Q: The target is an Hpt domain-containing protein from Clostridia, with this sequence: MEKETMLSLERLGVDTESALARFMNNGALYEKFLRRFVQDQNYAALTEAVREGRVQDAFAAAHTLKGVSANLSLTRLTESVSEVVEALRAGDLEAARALMPAVEEAYREITAFLRELPA

The starting minibinder is: MSRAERLFELIKKILEPMDLSSKEFLREAVKLIVESQGIEISDEEFDKIFEKALEWYRKQGRID

A: Every structure and binding effect discussed here is predicted by computation, not measured.

Q: What does the first round, F25L in the binder's second helix, do?

A: The modelled interaction gets much weaker. The binder's F25 rests against the target's V68 and N71, whereas leucine only grazes target T64 and V68. The smaller side chain probably fills this spot poorly.

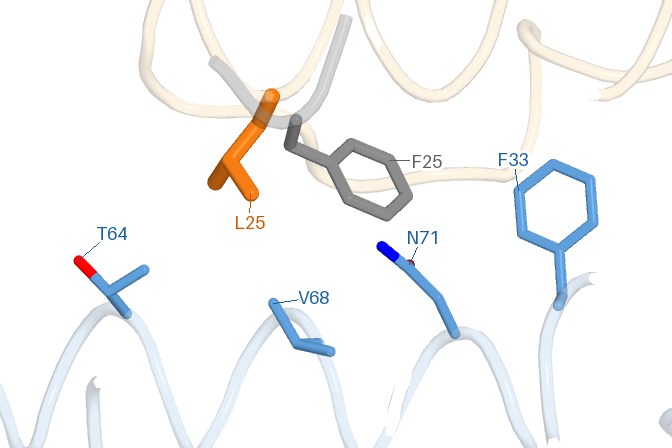
F25L near target F33, T64, V68 and N71, with the old side chain gray, the new one orange and target residues blue. The close-ups each come from a single predicted structure, whose polar contacts are dashed; the text goes by what most predictions agree on, which may be fewer bonds.

Q: And F25Y?

A: This strengthens the modelled interaction. Tyrosine keeps a ring against target V68 and adds a hydrogen bond to target N71, which may explain the gain. Binder M18 also reaches target F33. F25Y is carried forward.

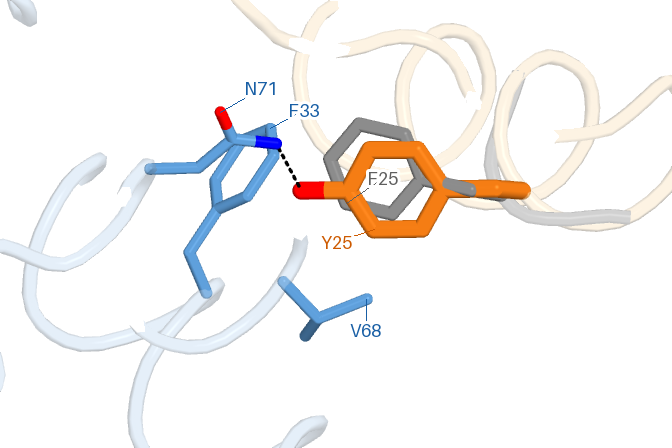
F25Y with target F33, V68 and N71.

Q: What about L32G, further along that helix?

A: The modelled interaction is far weaker, and the binder has no reliable placement. Its L32 lies against the target's K32, F33 and R36. Glycine removes that cover and may also loosen the helix.

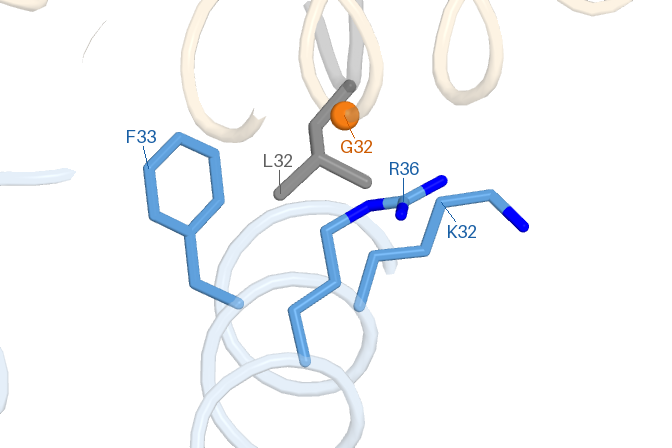
L32G beside target K32, F33 and R36.

Q: How does S22A+E28Q+L32E fare?

A: The modelled interaction gets stronger, and the binder shifts position. In its loop, A22 meets target T64 and G67, where serine had no steady partner. Binder Q28 replaces a salt bridge to target R36 with a hydrogen bond, while E32 pairs with the positive K32 and R36 and still touches target F33. Binder D19 also gains a salt bridge to target K66. No single edit can take the credit, and all three join the best design so far.

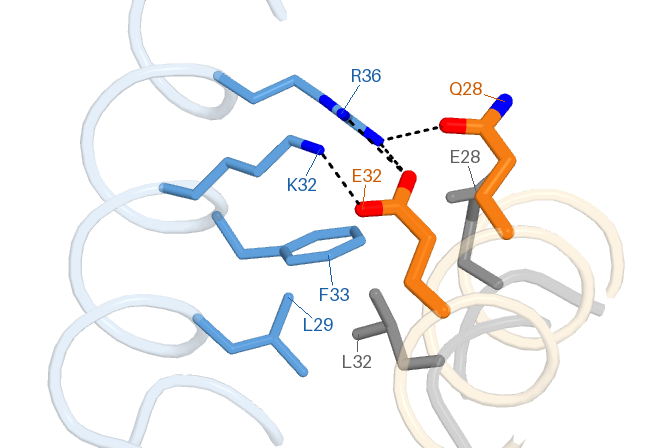
L32E and E28Q with target L29, K32, F33 and R36, the old binder laid onto the new pose.

Q: What follows from E32Y?

A: A weaker modelled interaction. Tyrosine touches target L29, K32 and F33 and hydrogen-bonds to R36, but the salt bridges go. Lost charge need not be the cause, since the bulky ring may simply fit less well.

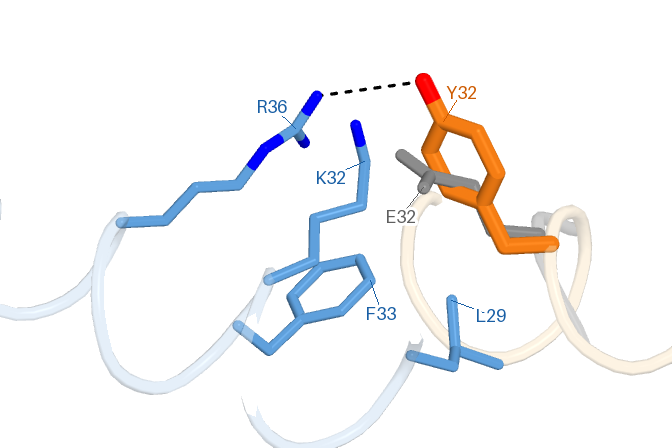
E32Y among target L29, K32, F33 and R36.

Q: And Y25D?

A: The modelled interaction weakens sharply, leaving no trustworthy pose. Since the shift, binder Y25 sits against the target's F33, V68 and L72. A short, charged aspartate is probably a poor match for these oily neighbours.

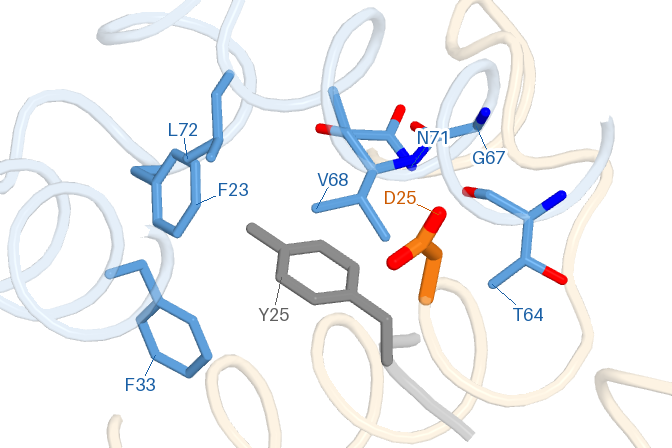
Y25D laid onto the earlier design's pose, with target F23, F33, T64, G67, V68, N71 and L72.

Q: What does Y25F do?

A: It makes the modelled interaction stronger and is kept. Phenylalanine retains the contacts with target F33, V68 and L72 and adds N71. This reverses an earlier edit, but in the shifted pose tyrosine no longer hydrogen-bonds to N71, so its hydroxyl may have become a burden.

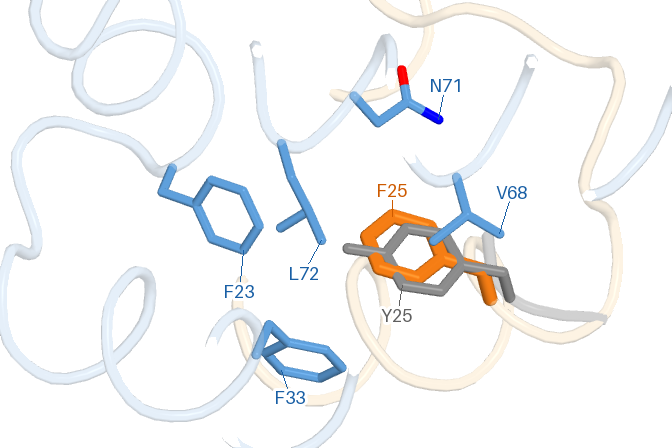
Y25F with target F23, F33, V68, N71 and L72.

Q: What about E32L+E40K+W56Y?

A: The modelled interaction is about the same, so the edits are not kept. Leucine gives up the salt bridges but lies against target L29, K32 and F33. Binder positions 40, in a loop, and 56, in the third helix, have no steady target contact before or after.

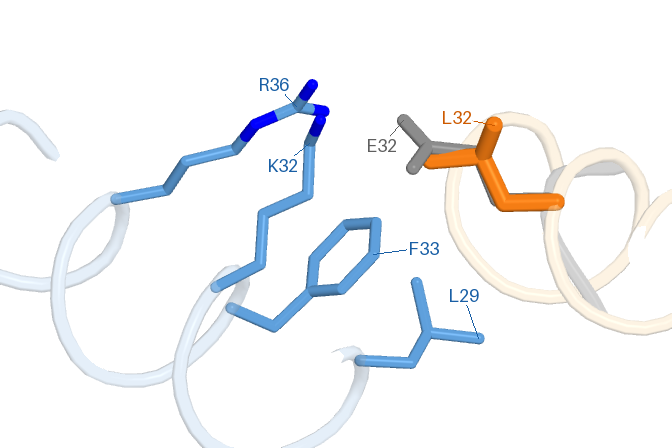
E32L near target L29, K32, F33 and R36.

Q: How does F25D+I33G+Q37P turn out?

A: The modelled interaction becomes much weaker, with no dependable placement. The binder loses its F25 ring, the I33 side chain that covers target F23, M24 and L29, and the Q37 that touches target M24. Glycine and proline may also disturb the helix, though aspartate at 25 is damaging even alone.

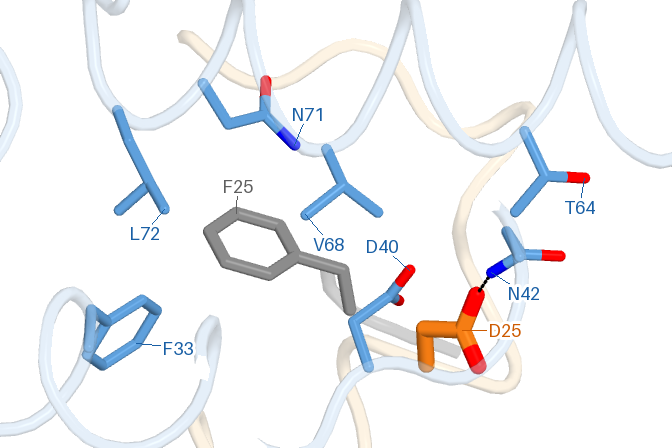
F25D with target F33, D40, N42, T64, V68, N71 and L72.

Q: And I14F+L26V+Q28N?

A: There is little change in the modelled interaction. In the binder's first helix, F14 touches target M24 as isoleucine does, and V26, like leucine, only brushes target N71. The shorter N28 stays against target F33 but loses the hydrogen bond to R36, suggesting that bond is dispensable. The best design so far stands.

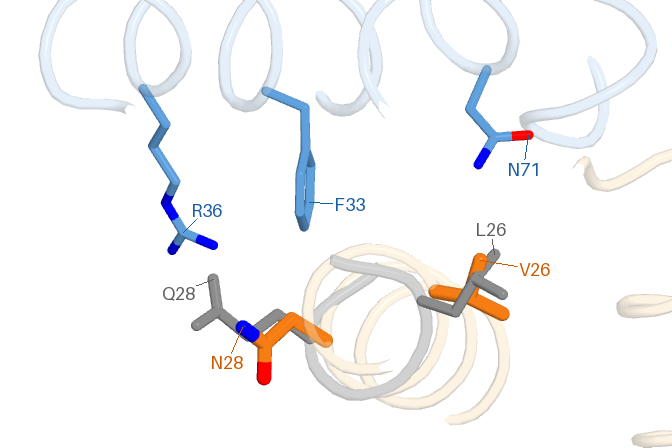
Q28N and L26V with target F33, R36 and N71.

Q: What happens with L26P?

A: The modelled interaction gets weaker. Either residue only skims target N71, so direct contact explains little. Proline lacks a backbone NH and may distort the helix right beside the binder's F25.

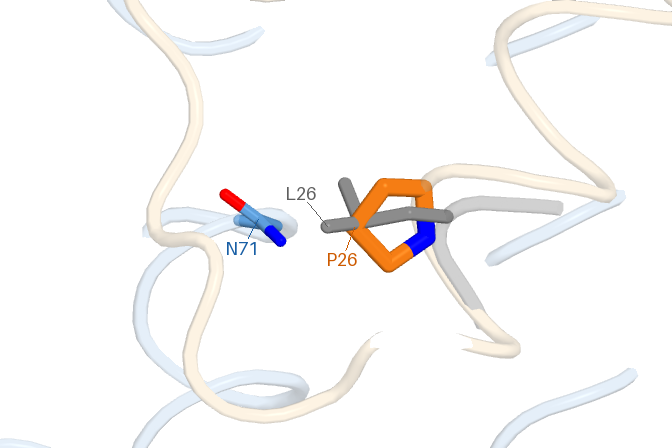
L26P beside target N71.

Q: And P17G, in the binder's loop?

A: The modelled interaction holds about level, and the edit is not adopted. Proline leans against target R22, while glycine reaches it through a backbone hydrogen bond, perhaps an even trade.

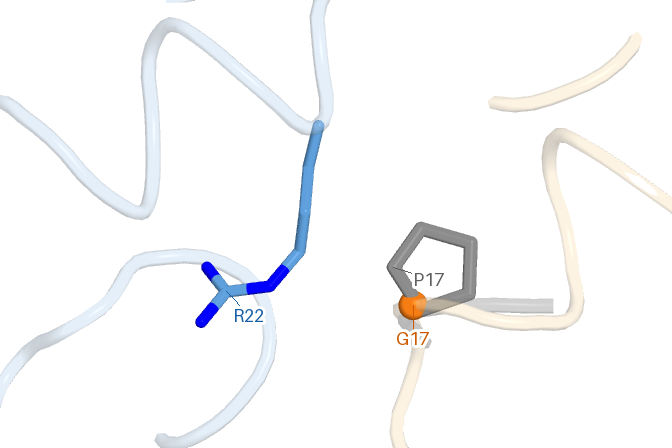
P17G beside target R22.

Q: What does D19A+F25T+A29L bring?

A: A far weaker modelled interaction. Binder A19 keeps the backbone hydrogen bond to target N71 but loses the salt bridge to K66. T25 touches only target V68, while the larger L29 of the binder adds target F23 to its F33 contact. Losing the ring is a plausible cause, but the edits cannot be separated.

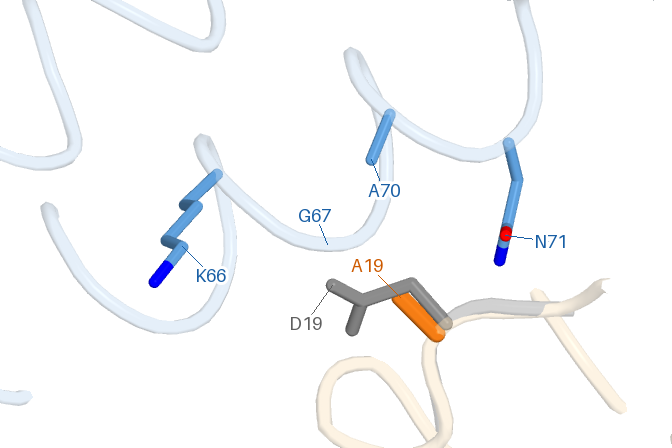
D19A with target K66, G67, A70 and N71.

Q: What about S36K?

A: The modelled interaction is essentially unchanged, so serine stays. It just reaches target N26, and lysine only brushes N26 and L29. This position seems peripheral.

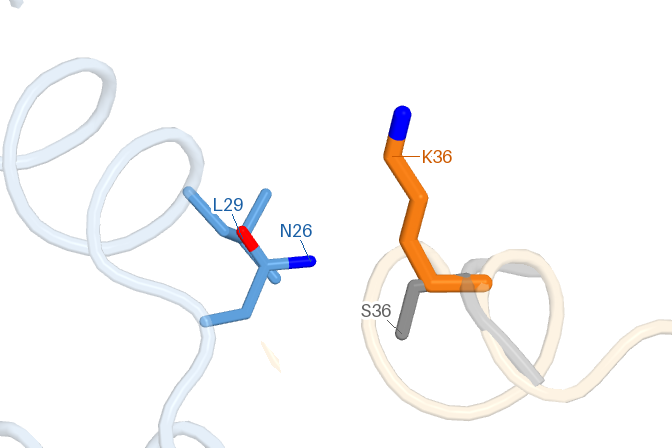
S36K near target N26 and L29.

Q: How does D19E+S21K+F25L do?

A: It greatly weakens the modelled interaction. Binder E19 loses the salt bridge to target K66, and K21 loses serine's hydrogen bonds to H63 and K66 while bringing positive charge near that lysine. L25 keeps target F33 and V68 but misses N71 and L72. The binder's terminal D64 also lets go of target H63 and R89. Any of these losses could contribute.

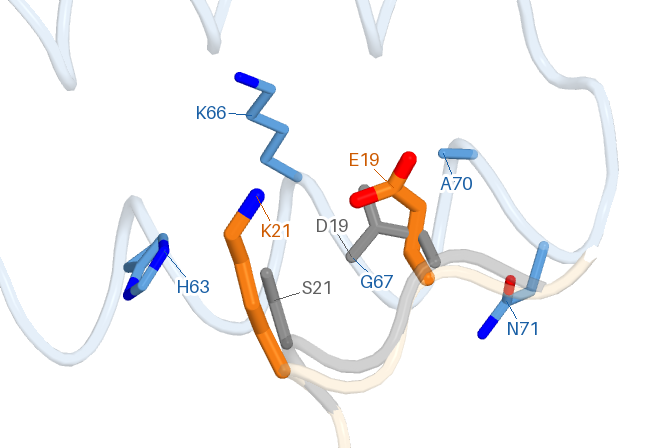
D19E and S21K with target H63, K66, G67, A70 and N71.

Q: And A22S?

A: The modelled interaction gets much weaker, and the binder's position becomes uncertain. Its A22 nestles against target G67 and V68, where a hydroxyl may lack room or a partner. Although the starting design has serine here, the shifted pose appears to depend on alanine.

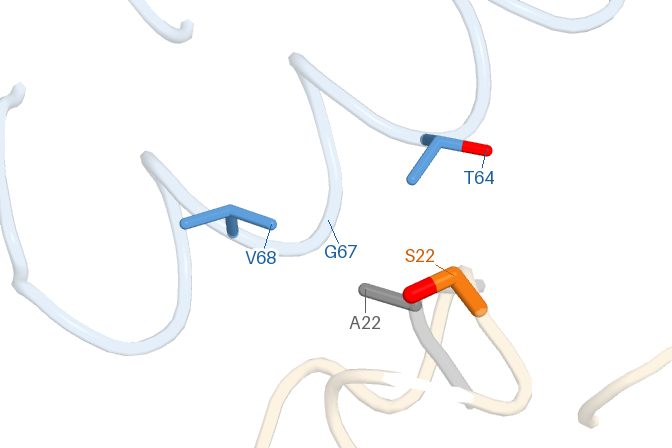
A22S laid onto the earlier design's pose, with target T64, G67 and V68.

Q: What comes of L26E+Q28L+E32I?

A: The modelled interaction is weaker by a wide margin. Binder E26 gains a hydrogen bond to target N71, but L28 only rests against F33 and R36, and I32 keeps target L29 and F33 without the salt bridges. Leaving R36 without a polar partner from either position may be costly, though no edit is isolated.

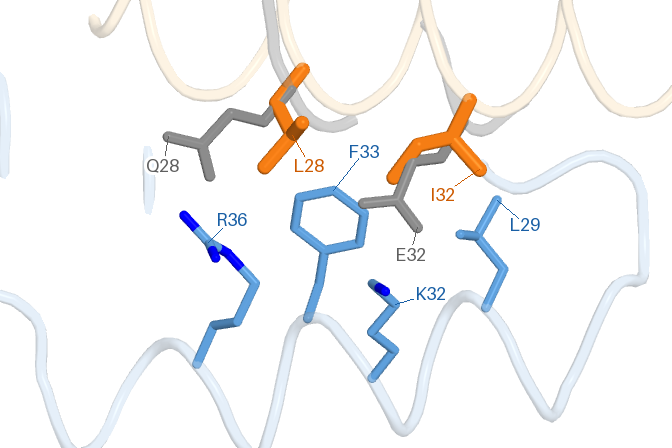
E32I and Q28L with target L29, K32, F33 and R36.

Q: What about I33V?

A: It makes no real difference to the modelled interaction and is not kept. Valine covers the same target F23, M24 and L29, so a slightly smaller hydrophobic side chain seems sufficient.

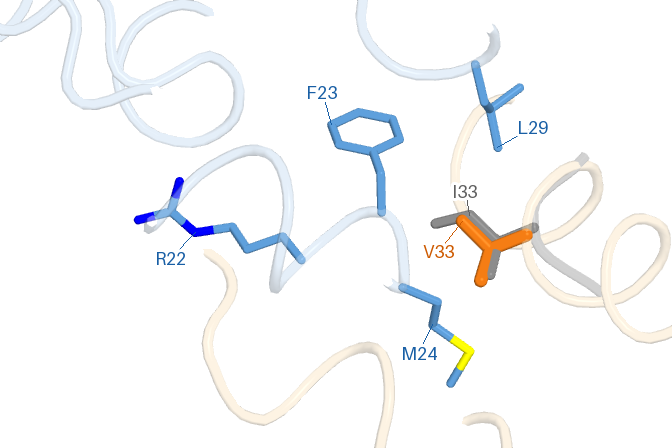
I33V with target R22, F23, M24 and L29.

Q: And E32L alone?

A: The modelled interaction stays much the same, so glutamate remains. Leucine trades the salt bridges to target K32 and R36 for nonpolar contact with K32, keeping L29 and F33. Charge therefore seems optional here.

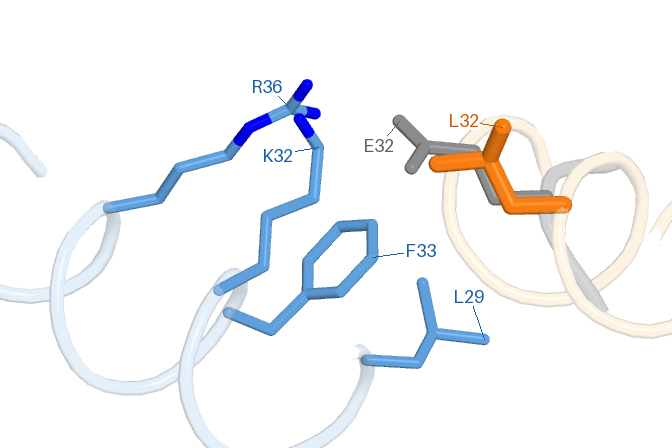
E32L with target L29, K32, F33 and R36.

Q: Which design is best overall?

A: The one from round seven, whose modelled interaction is far stronger than the start's, with a confidently predicted interface. It carries S22A+E28Q+L32E, with position 25 back to phenylalanine: MSRAERLFELIKKILEPMDLSAKEFLRQAVKEIVESQGIEISDEEFDKIFEKALEWYRKQGRID

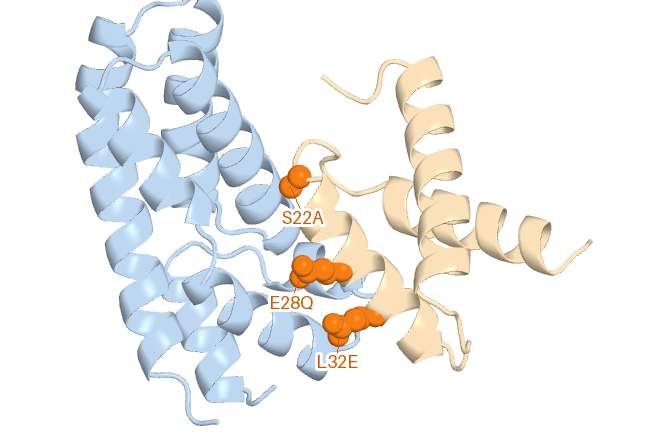
The final complex, target pale blue and binder pale orange, with side chains that differ from the start as orange spheres.

Q: What does this target want from a binder?

A: The predictions favor an aromatic ring at binder position 25, against target F33, V68, N71 and L72, with phenylalanine preferred in the final pose. They also favor alanine at 22, against target G67 and V68. Position 32 suits glutamate or leucine, covering target F33 beside K32 and R36, and position 33 takes isoleucine or valine over target F23, M24 and L29.

Around this core, the predictions lean toward keeping binder D19 and S21 facing target K66 and H63, and a polar partner for target R36 at 28 or 32, though that evidence comes from combined edits. They disfavor leucine or aspartate at 25, serine at 22 in the final pose, glycine or tyrosine at 32, and proline at 26.